How do you grip a surface that is crowded with carboxylates and offers only small nonpolar patches between them? That is the problem at this site on a DUF1380 domain-containing protein from Pseudomonadota, and the starting design is a 78-residue minibinder with three helices. All structures here are predictions, and the verdicts on binding are computed from them rather than measured.

Target sequence: MYGTTEALCAALTEQYKPDEPLALIVWTKEDVQDCLAEYHVTEIMAARIVALIDSLDDKHVCGVGEDTLVCILENLREEEAWHRQISVPAAALKNVLALAGEFMRLEDIQGGEGAAARNYPDEARALDALRKTLGK

Starting binder: NRRQRRRNARIALAIFRRMKRLIKRIKRSGRATPFEMRRLKRAARDFFWNLLQGASMADLERLYEQFMRLYEKYMRRQ

Backbone model:
């Protein structure tokens, strides 16, 4: 469960018998920042991570430790980076895409037709999107 | 049911731990470039993320196969 202290207290009372013994593990944004100190997590990002802890499946098996928190952080950062827009010189981008295209061609030669897309699906999707942006 | 989901999660977690061991093995071997290391680590992270999101065992097996294809490719170094 996730929420304010007041909301969580109400939810616990509603869901459990008054005399049922429970173990409660609490994660605050400060706890997330401390656990992930080497990743320089902002307060805003730490709050997003705390909110996502409740939505995770099989928490009792996988645990909510450093591996789990790092996984959440890295996926959130990658999602943000994917949508960030920047301006780049078109000619420079075209030259880099040609080099990346040559890499993908060589991967297909080595691994057979379709190997590049199977091994590097995100990169193939990115190449397609950037080529469309350049118009040809 | 809940018991089956928990058993599947334990199996998947063991697979993730194996992926981490394989990443350490290829790192110690010196066979993987920095790019290849990042790609293997990302593939292992994608597996674990999907496990945490409740993905089916079929989806997790597919992600493990993708990791293993890259691992075997990079261990052979072409």
């Amino acid at each position: 469960m996730y929420g304010t202290t007041e909301a969580l207290c109400a939810a616990l009372t509603e869901q459990y018998k008054p005399d049922e013994p429970l173990a409660l593990i609490v994660w605050t944004k400060e706890d997330v920042q401390d656990c992930l100190a080497e990743y320089h997590v902002t307060e805003i990002m730490a709050a997003r991570i705390v909110a996502l802890i409740d939505s995770l499946d099989d928490k009792h098996v996988c645990g909510v430790g450093e591996d789990t928190l790092v996984c959440i952080l890295e996926n959130l950062r990658e999602e943000e980076a994917w949508h960030r827009q920047i301006s780049v010189p078109a000619a420079a981008l075209k030259n880099v895409l040609a080099l990346a295209g040559e890499f993908m061609r060589l991967e297909d030669i080595q691994g057979g037709e379709g190997a590049a897309a199977r091994n590097y699906p995100d990169e193939a999707r990115a190449l397609d999107a950037l080529r469309k942006t350049l118009g040809k | 049911n809940r018991r089956q989901r928990r058993r599947n999660a334990r199996i998947a977690l063991a697979i993730f731990r194996r992926m981490k061991r394989l990443i350490k093995r290829i790192k110690r071997s010196g066979r993987a470039t920095p790019f290849e290391m990042r790609r293997l680590k990302r593939a292992a992270r994608d597996f674990f993320w999907n496990l945490l999101q409740g993905a089916s065992m079929a989806d997790l097996e597919r992600l493990y196969e993708q990791f293993m294809r890259l691992y075997e490719k990079y261990m052979r170094r072409q």

The first design is R5K/Q66R. Binder R5, on helix 1, grazes target D58, while Q66, on helix 3, only skims target R118, N119 and P121. The predicted outcome is a gain of affinity. K5 forms a salt bridge with target D57, and the longer R66 lies against target N119 and P121. Either could be responsible, and both go into the baseline, the best design so far.

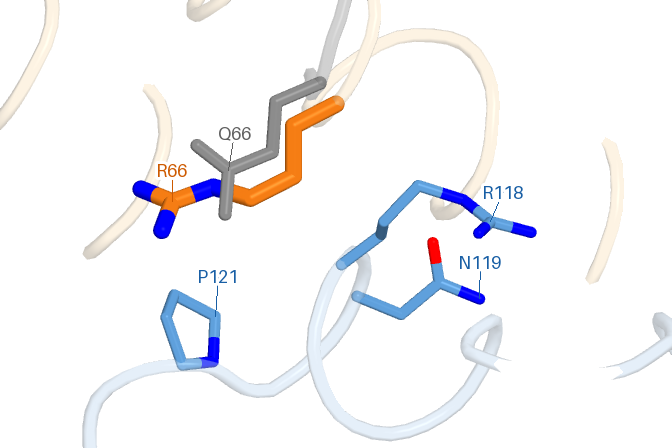
Q66R near target R118, N119 and P121, with the old side chain gray, the new one orange and target residues blue. Each close-up shows one of several predicted models, with close polar atoms joined by dashes; the text follows the consensus of the predictions, so the two can differ.

A9V changes a helix 1 alanine that rests on target D58 and V61. The modelled hold on the target is looser. Valine keeps both neighbors, but the bridge from K5 to target D57 disappears, even as binder L52 gains contacts. A branched side chain may nudge the helix out of position.

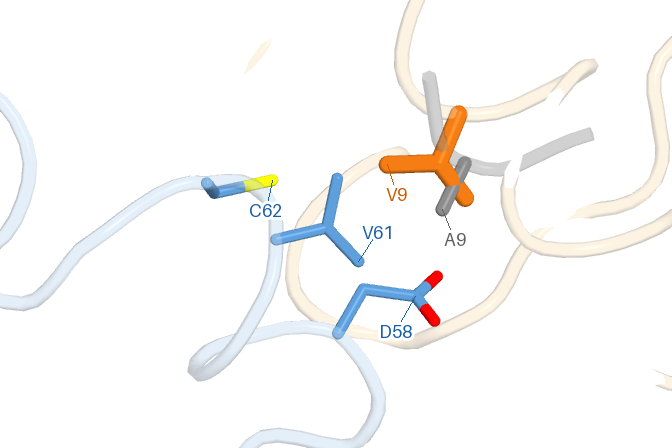
A9V beside target D58, V61 and C62.

In R45S/Y74E, the helix 2 arginine being replaced bridges to target E74 and E78 and hydrogen bonds to target N75, and the helix 3 tyrosine hydrogen bonds to target Y120. Introduced together, the mutations severely compromise predicted affinity. S45 manages just a hydrogen bond to target E74, and the binder's new glutamate finds no stable partner. Lost charge pairing is a plausible cause, though I can't divide the blame between the sites.

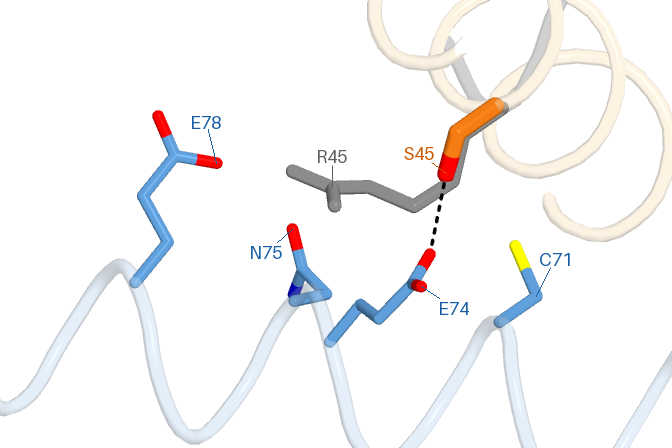
R45S with target C71, E74, N75 and E78.

R10S shortens a helix 1 side chain that leans on target V61. It is expected to leave binding as is. Serine hardly reaches the valine, suggesting that this contact is dispensable. The baseline keeps R10, since ties aren't carried forward.

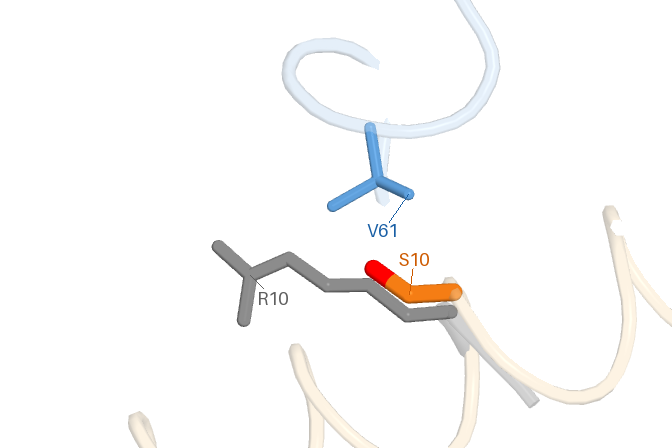
R10S next to target V61.

W49S replaces the helix 2 tryptophan lying across target C71, I72 and N75. By the model's reckoning, this variant is a far weaker binder than the baseline. No reliable bound arrangement emerges, so there are no new contacts to interpret. Presumably serine cannot cover the patch that the broad indole ring buries.

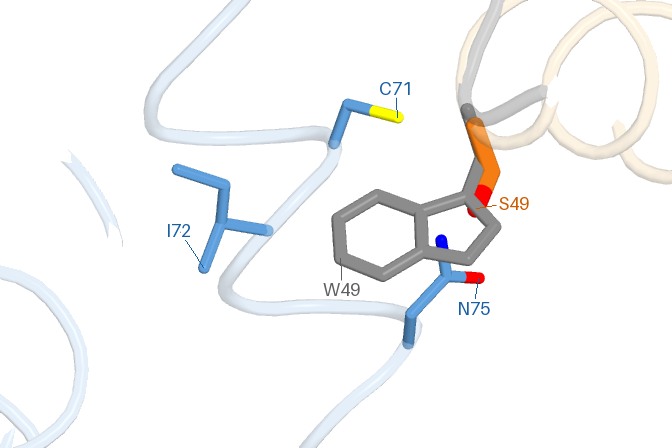
W49S laid onto the baseline's pose, with target C71, I72 and N75.

R69T alters a helix 3 arginine that hydrogen bonds to target N119. We'd expect binding on par with the baseline's. Threonine only brushes that asparagine, so the bond probably adds little, as is common where water competes for polar groups.

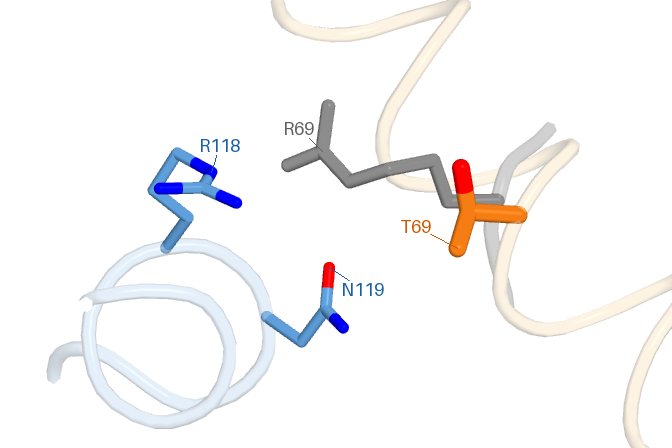
R69T near target R118 and N119.

F48T/Y74M swaps out two aromatics: F48 on helix 2, nestled against target D67, T68 and C71, and Y74, bonded to target Y120. The predicted outcome is a large loss of affinity, and the binder can't be placed with confidence. Losing the ring next to W49 is a reasonable suspect, but Y74 changes too, as it does in the poorly faring R45S/Y74E.

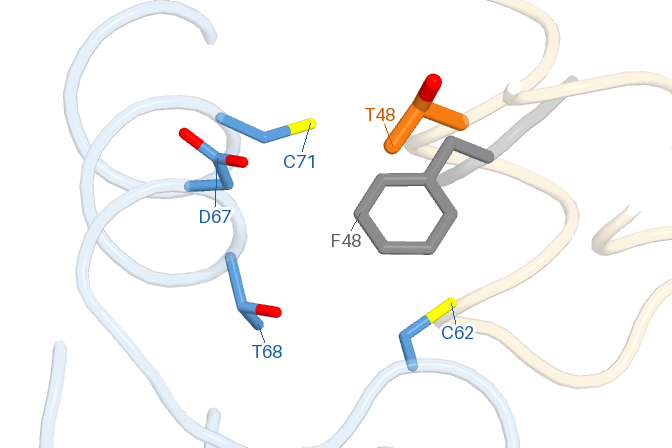
F48T among target C62, D67, T68 and C71.

R39V replaces a helix 2 arginine that touches target Y120 and forms a salt bridge with target E123. The computed hold on the target is tighter. Valine gives up the bridge but stays against the tyrosine. Elsewhere, L52 reaches target L56 and R66 bonds to the backbone of target N119, while K73 loses its bond to target Q110. A compact nonpolar group may suit the aromatic ring better than a flexible charged one. R39V joins the baseline.

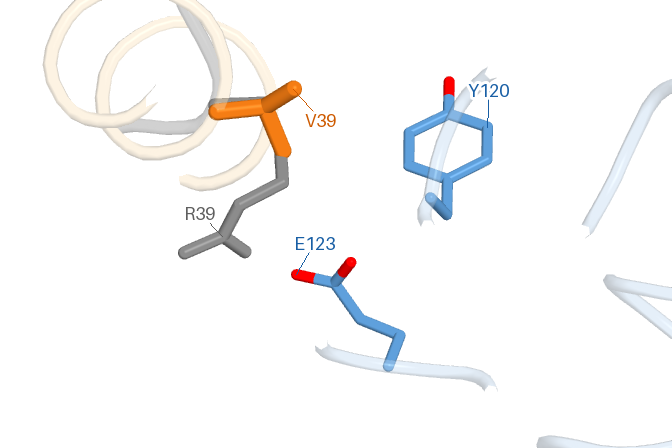
R39V with target Y120 and E123.

A9W/L70Y enlarges both A9, which sits on target D58 and V61, and helix 3's L70, which sits on target N119 and Y120. In the binder, this pair gives a badly compromised predicted affinity. Y70 hydrogen bonds to the backbone of target N119, and W9 contacts target C62, which binder F48, L51 and L52 all lose. The tryptophan may be crowding out helix 2, although the lost leucine packing could also matter.

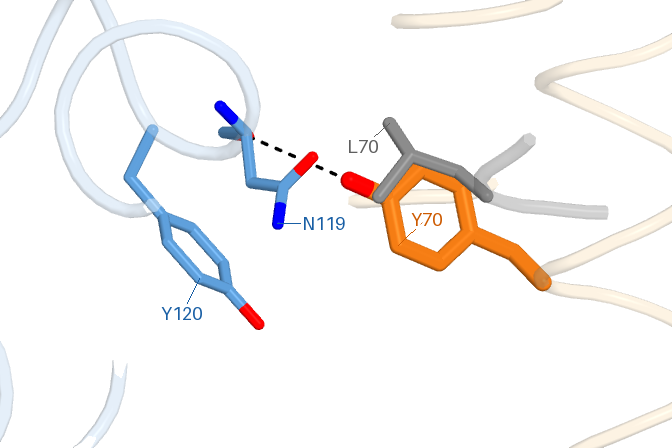
L70Y beside target N119 and Y120.

K27E reverses a charge on helix 1, at a residue with no lasting target contact. It is expected to leave binding unchanged. Glutamate finds no partner either, and is probably too distant to feel much repulsion.

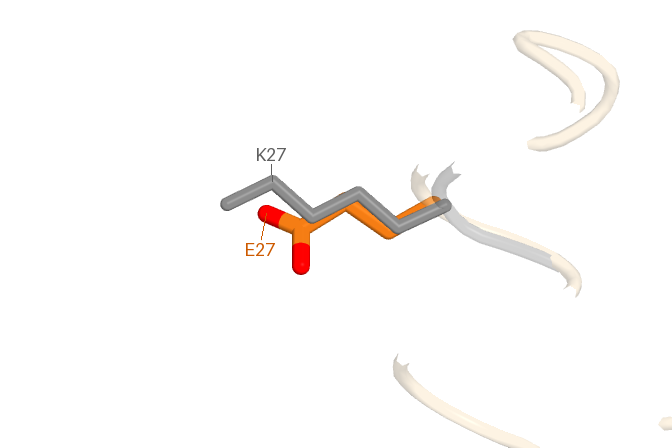
K27E, with no target residue close enough to draw.

Q4R/R31K changes a helix 1 residue and a loop residue, neither in steady touch with the target. The model rates this variant as good a binder as the baseline. The new side chains also stay unengaged, so an extra positive charge seems to buy nothing here.

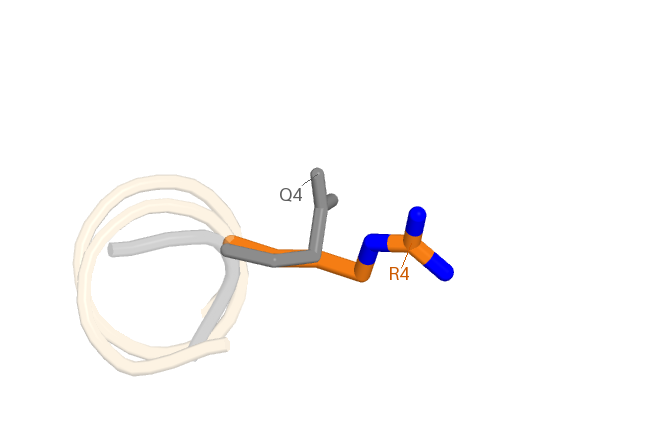
Q4R, with no target residue within drawing range.

R6E/K27E combines the reversal at noncontacting K27 with another at R6, which rests against target V61. We'd expect binding to roughly match the baseline's. E6 still lies on that valine and R10 joins it, while F48 slips off target C62. Position 6 apparently works through its side chain carbons, with either charge tolerated.

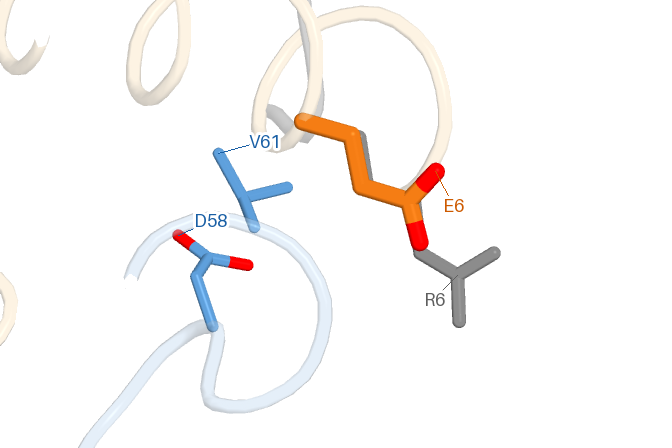
R6E near target D58 and V61.

D46Y removes a helix 2 carboxylate that sits close to another, target D122. The predicted outcome is no real change in affinity. Tyrosine makes no consistent contact, and L52 loses touch with target L56. Any relief from repulsion seems small or offset.

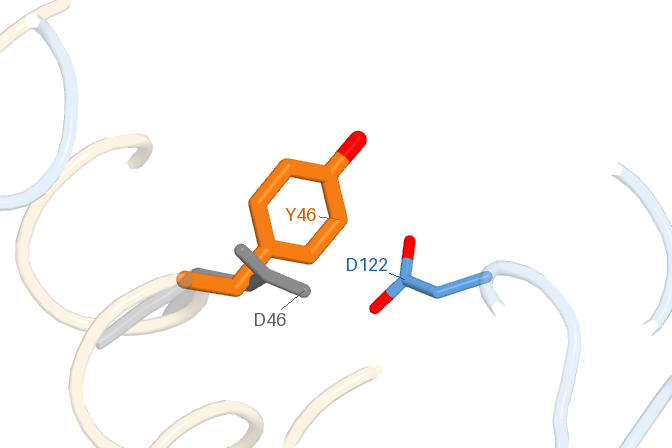
D46Y and target D122.

W49H/R69E replaces the tryptophan covering target C71, I72 and N75 and the arginine bonded to target N119. The modelled grip is looser. H49 hydrogen bonds to target N75 but loses the packing, while E69 keeps the bond to target N119 and adds a salt bridge to target R118. The likeliest reading, given W49S, is that new polar contacts don't repay the loss of the indole.

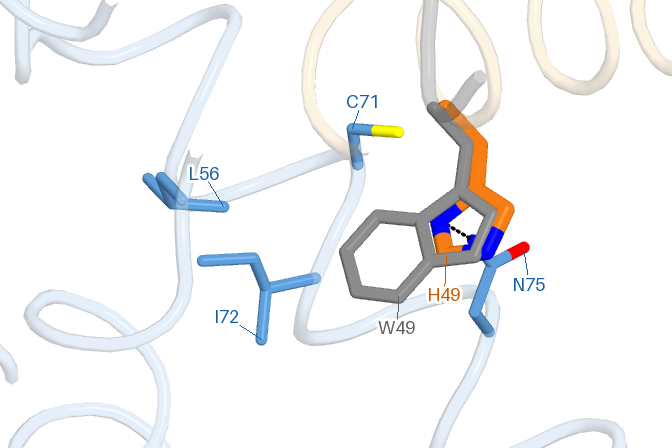
W49H with target L56, C71, I72 and N75.

E72D trims a helix 3 glutamate that has no regular partner on the target. Introduced into the binder, it conserves predicted affinity. Aspartate keeps the charge and likewise stays out of the interface.

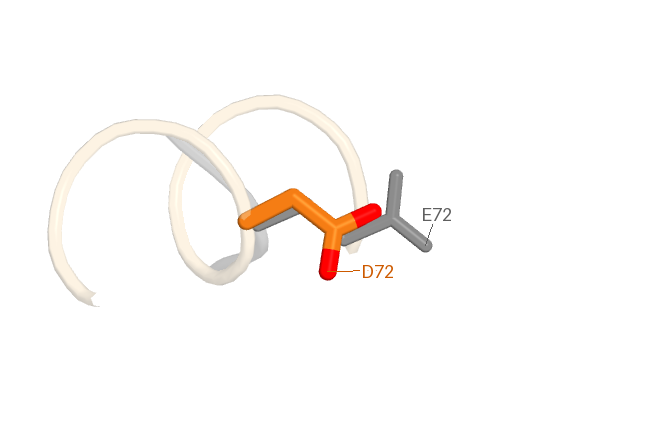
E72D, with no target residue near enough to show.

K20H/G54R changes the helix 1 lysine paired with target D67 and a loop glycine that grazes target D57 and D58. The combination is expected to weaken binding. H20 loses the salt bridge, R54 makes one with target D57, and L52 comes away from target L56 and C71. The new bridge may be worth less than the old, but neither mutation is tested alone.

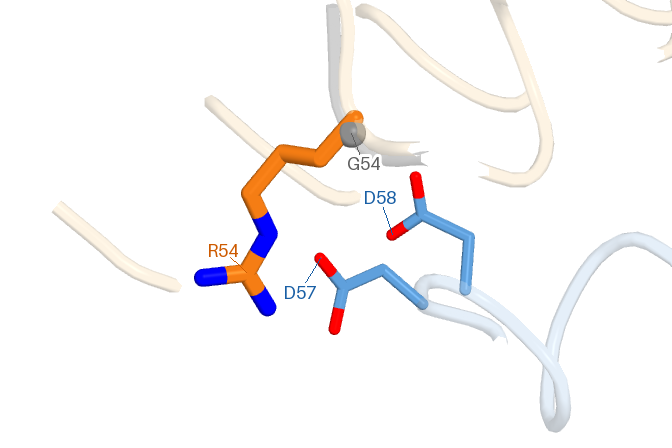
G54R beside target D57 and D58.

G54P puts proline in place of that same glycine at the edge of target D57 and D58. By the model's reckoning, it binds about as well as the baseline. Proline just brushes target D57, and L52 again loses target L56 and C71. Those losses therefore look tolerable, which points toward K20H, or the arginine itself, in the previous design.

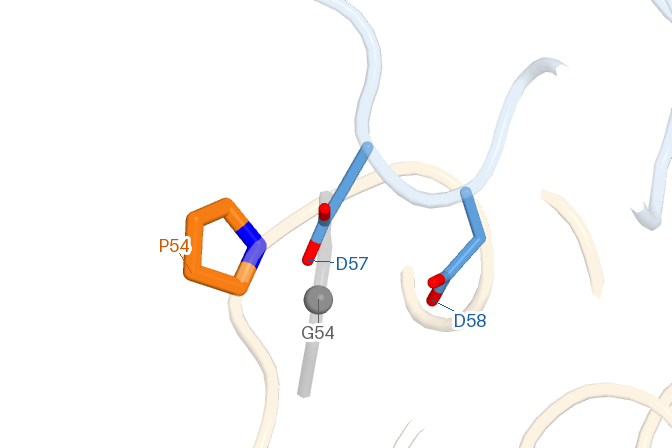
G54P near target D57 and D58.

The best design overall carries R5K/R39V/Q66R, has a confidently modelled interface and is predicted to bind better than the start: NRRQKRRNARIALAIFRRMKRLIKRIKRSGRATPFEMRVLKRAARDFFWNLLQGASMADLERLYERFMRLYEKYMRRQ

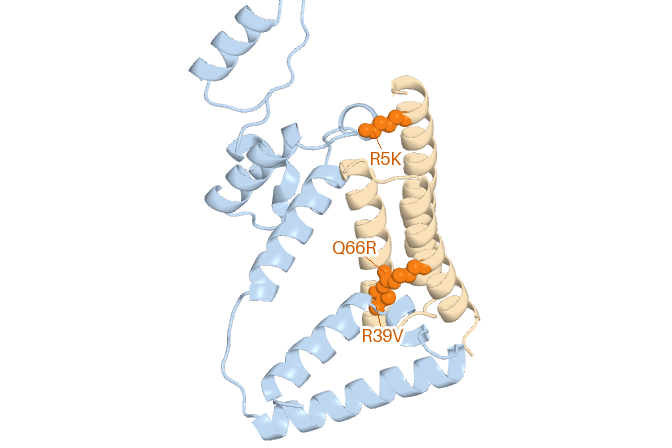
The final complex, with the target pale blue, the binder pale orange and the R5K/R39V/Q66R side chains as orange spheres.

For this target, the predictions favor a nonpolar core on binder helix 2. The clearest requirement is a large aromatic at W49, over target C71, I72 and N75. Beside it, F48, L51 and L52 cover the area around target C62 and T68, though none is tested alone. Valine is preferred to arginine at binder position 39, against target Y120, and position 9 does best as a small alanine.

Around that core, they favor positive side chains that meet specific target carboxylates: K5 with D57, K20 with D67, and R45 with E74 and E78. On helix 3, R66, L70 and Y74 engage the target's N119 to P121 stretch. Support for these positions comes from paired mutations, so treat it as tentative. Avoid shrinking the core aromatics or adding bulk at position 9, and don't count on extra charge or another salt bridge to raise predicted affinity.